# Reading an antibody interface through its mutations

The target is a cyclic-phosphate processing receiver domain-containing protein from Gammaproteobacteria: MQVYLDDERATPEGWVRVYWPDEAIALLQTGEVTRISLDHDLGDDARGTGYDVIVWIEEAVIARGFRPPQIAVHSANPAARLRMQAGIEAIARAWADRANRAG

The starting binder is an antibody Fv: VH: QVQLVQSGAEVKKPGASVKVSCKASGYTFTDSFIHWVRQAPGQGLEWIGYILVEVGFTYYNQKFKNRVTMTRDTSTSTAYMELSRLRSEDTAVYYCARKPVGKKKPGEDKPIWGQGTTLTVSS VL: DIQMTQSPSSLSASVGDRVTITCKASQSISLGVNNYLNWYQQKPGKAPKLLIYAASSLESGVPSRFSGSGSGTDFTLTISPVQAEDFATYYCQQSLYFPPTFGAGTKLELK

The two are predicted to dock like this:
Amino acid sequence: MQVYLDDERATPEGWVRVYWPDEAIALLQTGEVTRISLDHDLGDDARGTGYDVIVWIEEAVIARGFRPPQIAVHSANPAARLRMQAGIEAIARAWADRANRAG
Amino acid sequence: QVQLVQSGAEVKKPGASVKVSCKASGYTFTDSFIHWVRQAPGQGLEWIGYILVEVGFTYYNQKFKNRVTMTRDTSTSTAYMELSRLRSEDTAVYYCARKPVGKKKPGEDKPIWGQGTTLTVSS
Amino acid sequence: DIQMTQSPSSLSASVGDRVTITCKASQSISLGVNNYLNWYQQKPGKAPKLLIYAASSLESGVPSRFSGSGSGTDFTLTISPVQAEDFATYYCQQSLYFPPTFGAGTKLELK
Repeated sequence: MQVYLDDERATPEGWVRVYWPDEAIALLQTGEVTRISLDHDLGDDARGTGYDVIVWIEEAVIARGFRPPQIAVHSANPAARLRMQAGIEAIARAWADRANRAG
Repeated sequence: QVQLVQSGAEVKKPGASVKVSCKASGYTFTDSFIHWVRQAPGQGLEWIGYILVEVGFTYYNQKFKNRVTMTRDTSTSTAYMELSRLRSEDTAVYYCARKPVGKKKPGEDKPIWGQGTTLTVSS
Repeated sequence: DIQMTQSPSSLSASVGDRVTITCKASQSISLGVNNYLNWYQQKPGKAPKLLIYAASSLESGVPSRFSGSGSGTDFTLTISPVQAEDFATYYCQQSLYFPPTFGAGTKLELK
């Protein structure tokens, strides 16, 4: 499953569209998401941002050995992109550490 | 306006199965999760699972995973929950609830609940 | 599963009173600054109605006499002033971790 988190942009062909972080997390928890692309700004920061999804994935990898999907960022917000990219790298590092220990 | 209308009350014996329907009216049935939640008499609420209507993808509470099946028919805008191998502990009111996904206008993300379907399981 | 502990289990109030209901999660249901805690109202024979999402955000059409606060594991719902139509059962629910889980409910009764 390929998941697209965005409040405005057109959904790429073959992707499943979600609007809020909890919707994306509901799909991620199944283990069936192979790729996810995240916007940051979803129109109501009190309800959450795309960064919440990255935080959830990192915690899931560290605490529960969750296999992360391929993660991309499509936000136009430059500061958010940098923070989200740093989070994606932290997730990749946490996953590699767990895989090495399993070996 | 979005409405969820559920099928009528059911009385079943232990070991039987039940299939509850949840018919949506309004616009854009496929832009939703449909969640199923139950409430035993005098008790709180318990989440059973969801279906992502567009693709038919389901995820179940592990408590029910081997006994529940959620489906939908996009041509009739109807979601279904089937619970098998019924026990007396399955006696409850079963609700469907819509949680919108996809493109939204302000104020259109409000969850909508069906009226509930009473299931009684007794010998 | 995340346990949601509500208190009190019931309380009595008069129209015009201020009431407070608490909800405690067995682990944090916050991500960053966001809190994944909902409050529902349920009247006998009816489906639950969402009042508050994200711990403190009022759902559209909900009167401003309802308010929510809290973060991490500790949350409150406040009703001030209580109106005649507010006598019902109130449930908190976390929506961050699956399965989503509900508190046992708080019944608000007319004194």

The site includes a helical stretch bearing D22, E23, A26, L27, Q29 and T30, another bearing D52, V55 and W56, and loops around Y19 and R47. Target residues carry no prefix, while H: and L: mark the binder's heavy and light chains, each numbered sequentially. Every structure and binding verdict here is computed rather than measured. Each candidate is built from, and compared with, the best design so far, the incumbent.

## Candidate 1

Problem: How does H:K104Q compare with the incumbent in affinity?

Solution: It is predicted to match closely, so the incumbent stays. This CDR-H3 lysine only grazes W20, and glutamine finds no lasting partner, suggesting that the charge contributes little.

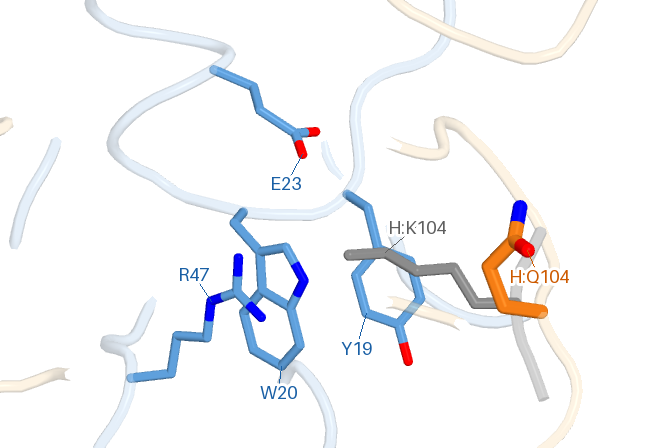
H:K104Q near W20 and E23, with the old side chain gray, the new one orange and target residues blue. The close-ups each come from a single predicted structure, whose polar contacts are dashed; the description keeps to bonds found in a majority of the models.

## Candidate 2

Problem: What is the likely effect of H:F57H?

Solution: A large predicted loss in binding. The CDR-H2 phenylalanine rests against M1, T30 and E32, whereas the histidine variant cannot be placed reliably. A more polar ring may suit the surface around M1 poorly.

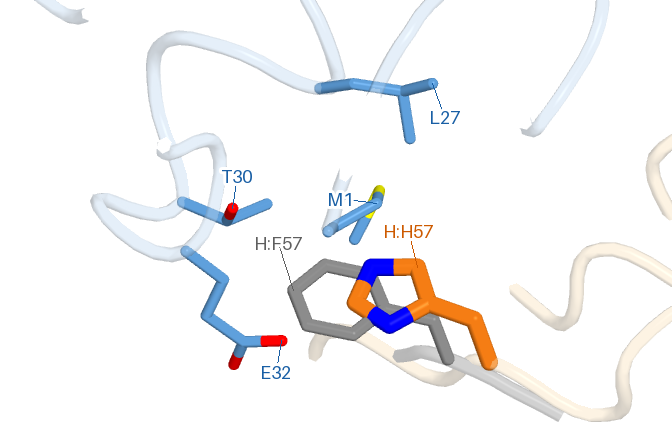
H:F57H beside M1, L27, T30 and E32.

## Candidate 3

Problem: H:Y59F + L:L31F makes a better binder. Agree or disagree?

Solution: Disagree; modelled binding is far worse. H:Y59 in CDR-H2 lies against T30, and L:L31 in CDR-L1 against D52, V55 and W56. The candidate has no dependable pose, and either the missing hydroxyl or the bulkier light-chain residue could be responsible.

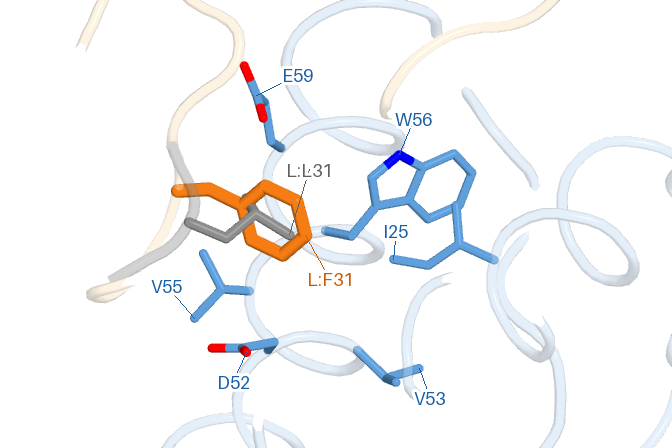
L:L31F among D52, V55 and W56.

## Candidate 4

Problem: What would you expect from H:Y59T?

Solution: Expect much weaker binding. Tyrosine covers T30, but with threonine no convincing complex emerges. Threonine also has a hydroxyl, so the ring's reach and surface probably matter.

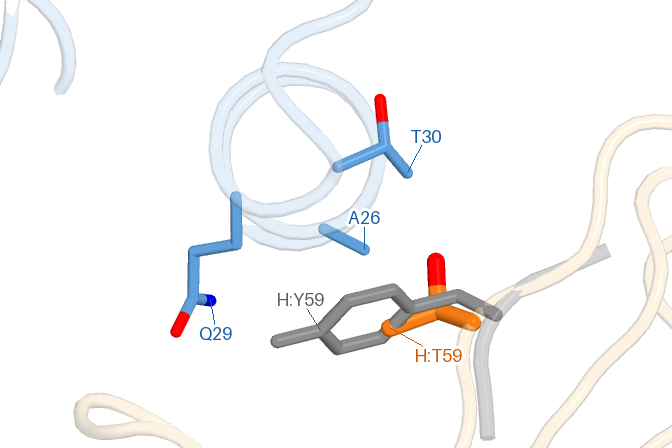
H:Y59T near A26, Q29 and T30.

## Candidate 5

Problem: Is H:F33D + L:Y53V + L:S57A favourable or unfavourable for binding?

Solution: Strongly unfavourable, by prediction. In the incumbent, H:F33 in CDR-H1 meets E23, A26 and L27, framework residue L:Y53 leans on R47, and L:S57 in CDR-L2 brushes A46. The candidate's placement is uncertain. Aspartate beside acidic E23 is a plausible cause, though it is not tested alone.

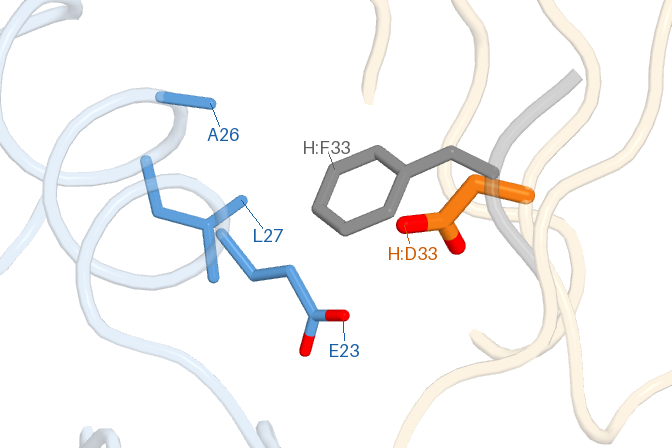
H:F33D laid onto the earlier design's pose, beside E23, A26 and L27.

## Candidate 6

Problem: How does H:F57H + H:V101I change binding?

Solution: It erodes predicted binding. H:F57 contacts M1, T30 and E32, and H:V101 in CDR-H3 contacts E23, but their replacements yield no trustworthy pose. Isoleucine apparently cannot make up for the histidine.

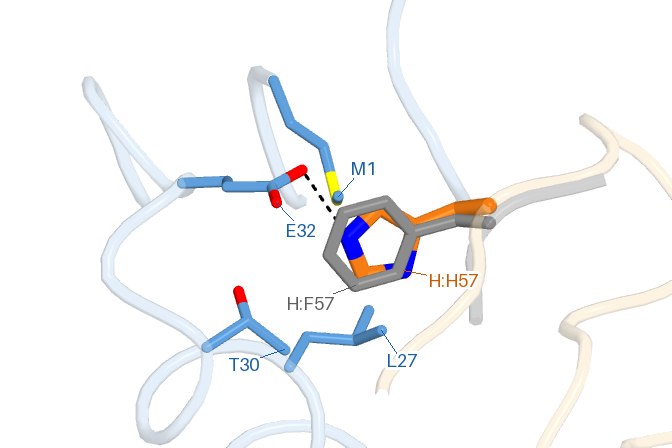
H:F57H with M1, L27, T30 and E32.

## Candidate 7

Problem: How does L:G32R + L:N34R compare with the incumbent?

Solution: It binds better in the model and becomes the incumbent. In CDR-L1, where glycine has no steady partner, L:R32 lies along Y51, D52 and V55 and forms a salt bridge with D52. L:R34 gives up asparagine's hydrogen bond to D52 and merely skims A46 and R47.

Elsewhere, H:G102 and H:K103 gain hydrogen bonds to E23 and D7, while L:Y36 loses its bond to D52 and L:Y53 leaves R47. The salt bridge plausibly drives the gain, but the two arginines arrive together.

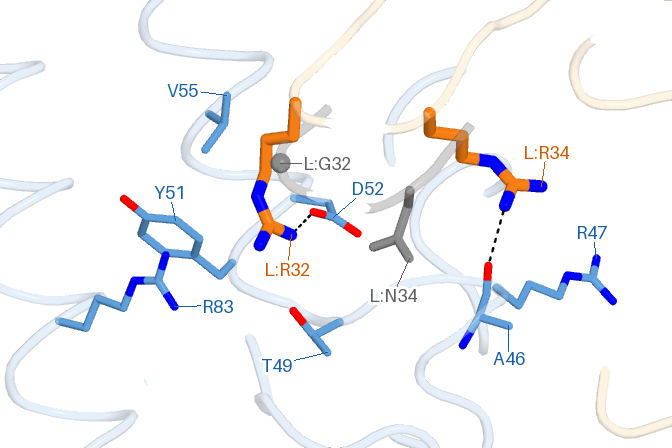
L:G32R + L:N34R near A46, R47, Y51, D52 and V55.

## Candidate 8

Problem: What is H:F57V likely to do?

Solution: It brings a large predicted gain and is carried forward. Valine keeps the contact with M1 but releases T30 and E32, and H:K103 loses its bond to D7. These losses do not explain the improvement. Taken with histidine's result, it suggests a preference for a compact, nonpolar side chain.

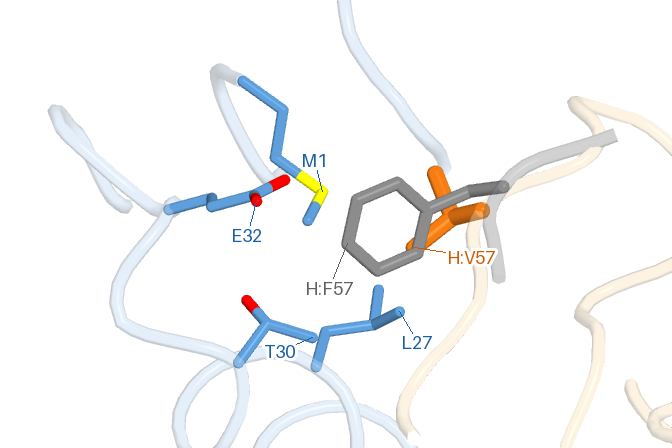
H:F57V beside M1, L27, T30 and E32.

## Candidate 9

Problem: H:T58Y + H:Y59Q improves on the incumbent. Agree or disagree?

Solution: Disagree; computed binding is far weaker. In CDR-H2, H:Y58 only grazes T30, as threonine does. H:Q59 trades tyrosine's packing against Q29 and T30 for a hydrogen bond to the Q29 backbone, and several CDR-H3 contacts rearrange. Losing the ring is the likelier cause, given H:Y59T.

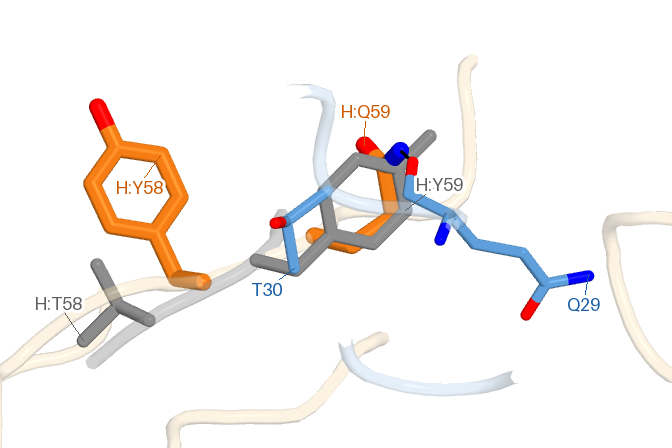
H:T58Y + H:Y59Q beside Q29 and T30.

## Candidate 10

Problem: What would you expect from H:V101M + H:K110R + L:R34N?

Solution: Expect weaker binding. H:M101 touches V18 and Y19 instead of Y19 and E23, and neighbouring H:G102 loses its backbone hydrogen bonds to W20 and E23. Neither H:K110 nor H:R110 engages the target steadily. L:N34 leaves A46 and R47 and regains its bond to D52. Disturbing CDR-H3 may outweigh that recovery, though no mutation is isolated.

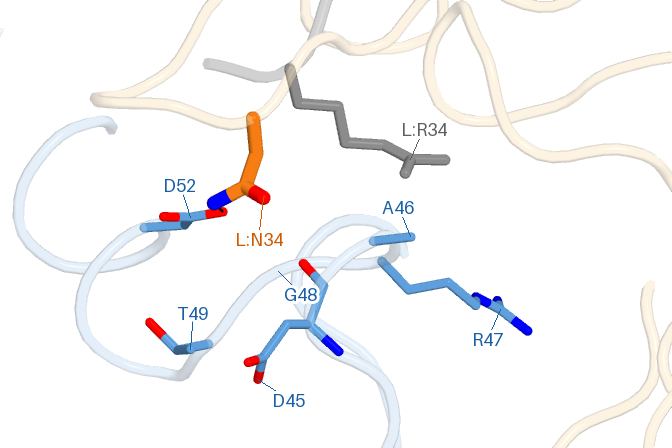
L:R34N near A46, R47, G48 and D52.

## Candidate 11

Problem: Is H:Y59R + L:Y36N favourable or unfavourable?

Solution: Predicted to be very unfavourable. H:Y59 covers Q29 and T30, and L:Y36 in CDR-L1 rests on D22. With both rings replaced by polar side chains, the model settles on no reliable arrangement, perhaps for want of that packing.

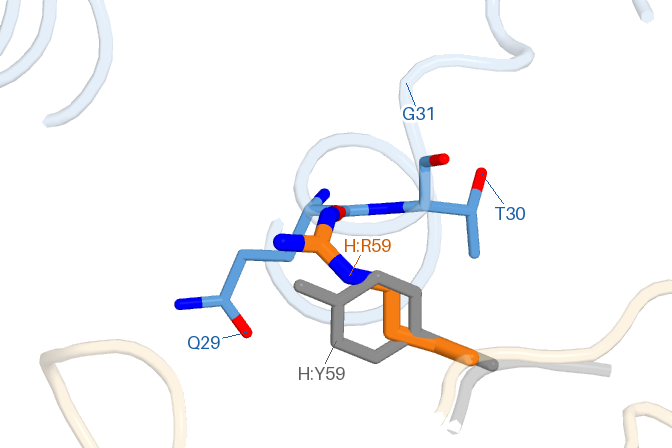
H:Y59R beside Q29, T30 and G31.

## Candidate 12

Problem: Briefly, how does H:F33N + L:Y97D change binding?

Solution: It sharply erodes modelled binding. The pose shifts, and H:N33 meets Y19 instead of E23, A26 and L27. In CDR-L3, L:Y97 contacts W56 and R64 and hydrogen-bonds to E59, whereas L:D97 scarcely reaches Q29. H:Y50, H:L52 and H:V57 also lose contacts, suggesting that one or both rings hold the binder in register.

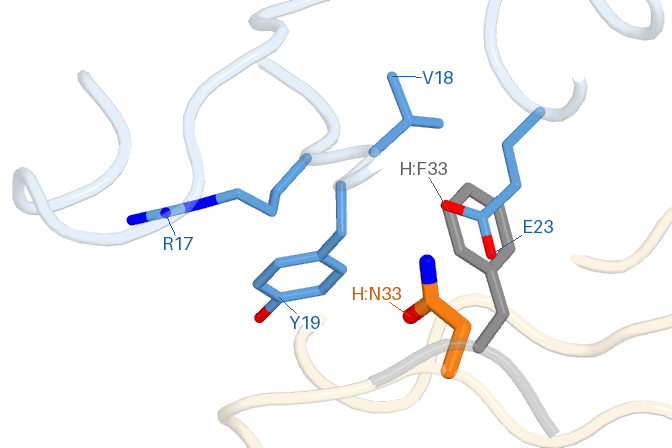
H:F33N near Y19 and E23, with the old binder laid onto the new pose.

## Candidate 13

Problem: How does L:L31M compare with the incumbent in affinity?

Solution: It is predicted to fall short. Both side chains touch D52, V55 and W56, so the contacts offer no explanation. Branched leucine may simply fit better than flexible methionine.

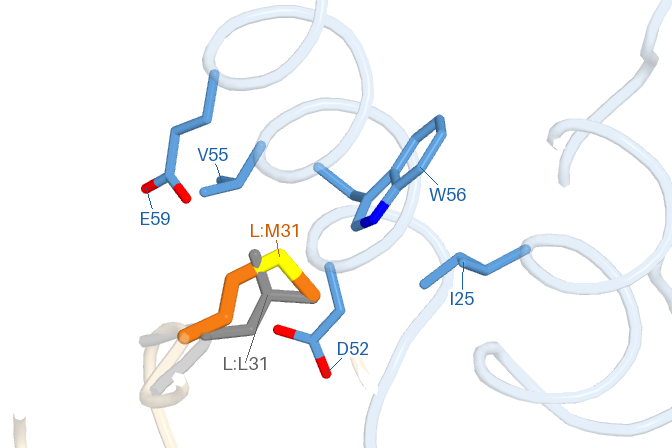
L:L31M among D52, V55 and W56.

## Candidate 14

Problem: What is the likely effect of H:K104Q + L:L96I + L:Y97I?

Solution: A predicted gain, and all three mutations are kept. In CDR-L3, L:I96 retains leucine's contact with W56 and backbone hydrogen bond to Q29, adding packing against I25 and a backbone bond to W56. L:I97 keeps R64 but gives up W56 and E59. H:Q104, like the lysine, has no steady partner. Since that mutation looks neutral in candidate 1, the light-chain pair probably supplies the benefit through a closer nonpolar fit.

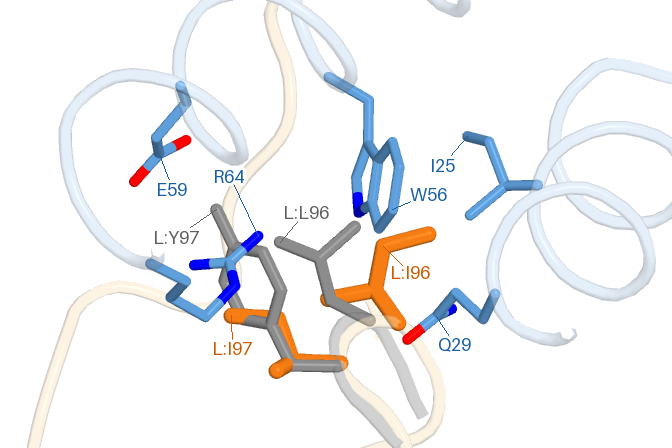
L:L96I + L:Y97I near I25, Q29, W56, E59 and R64.

## Candidate 15

Problem: H:V101R makes a better binder. Agree or disagree?

Solution: Disagree; predicted binding is about equal, and valine stays. Arginine keeps the Y19 contact, reaches E23 and hydrogen-bonds to the R17 backbone. However, H:F33 loses A26 and H:V57 loses L27, so the changes may cancel.

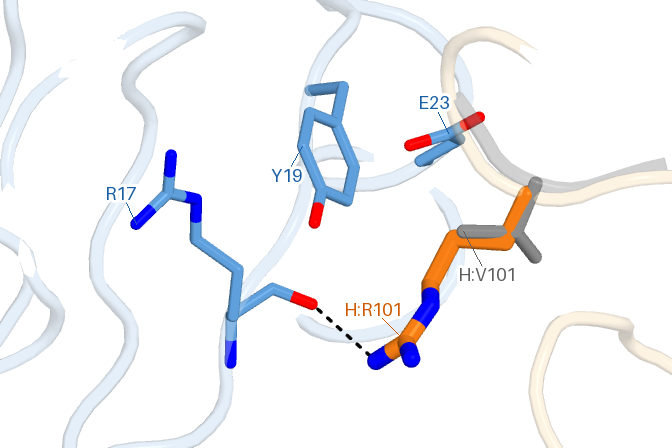
H:V101R beside R17, Y19 and E23.

## What the target wants

The best design is candidate 14, predicted to bind far better than the start. It carries H:F57V + H:K104Q + L:G32R + L:N34R + L:L96I + L:Y97I.

Its sequence is: VH: QVQLVQSGAEVKKPGASVKVSCKASGYTFTDSFIHWVRQAPGQGLEWIGYILVEVGVTYYNQKFKNRVTMTRDTSTSTAYMELSRLRSEDTAVYYCARKPVGKQKPGEDKPIWGQGTTLTVSS VL: DIQMTQSPSSLSASVGDRVTITCKASQSISLRVRNYLNWYQQKPGKAPKLLIYAASSLESGVPSRFSGSGSGTDFTLTISPVQAEDFATYYCQQSIIFPPTFGAGTKLELK

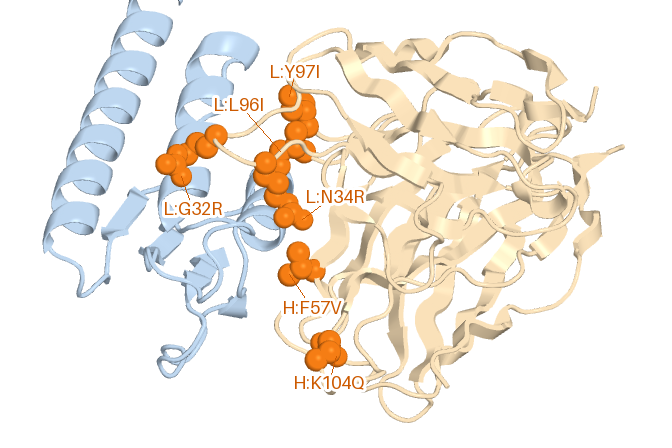
The final complex, with the target pale blue, the binder pale orange and side chains that differ from the start as orange spheres.

Along the helix from D22 to T30, the predictions favor aromatic side chains at H:F33 and H:Y59, with compact, nonpolar H:V57 against M1 and L27. H:Y50, L:F98 and the salt bridge from H:K99 to D22 persist there, though no candidate tests them. Around D52 and W56, the predictions favor branched hydrophobic residues at L:L31 and L:I96 and a positive charge at L:R32, the last two supported only in combination with other mutations.

They argue against histidine in place of H:V57, methionine in place of L:L31 and shortening H:Y59, and less directly against polar replacements for H:F33. An extra hydrogen bond is no assurance of better predicted binding when it comes at the cost of packing on these helices.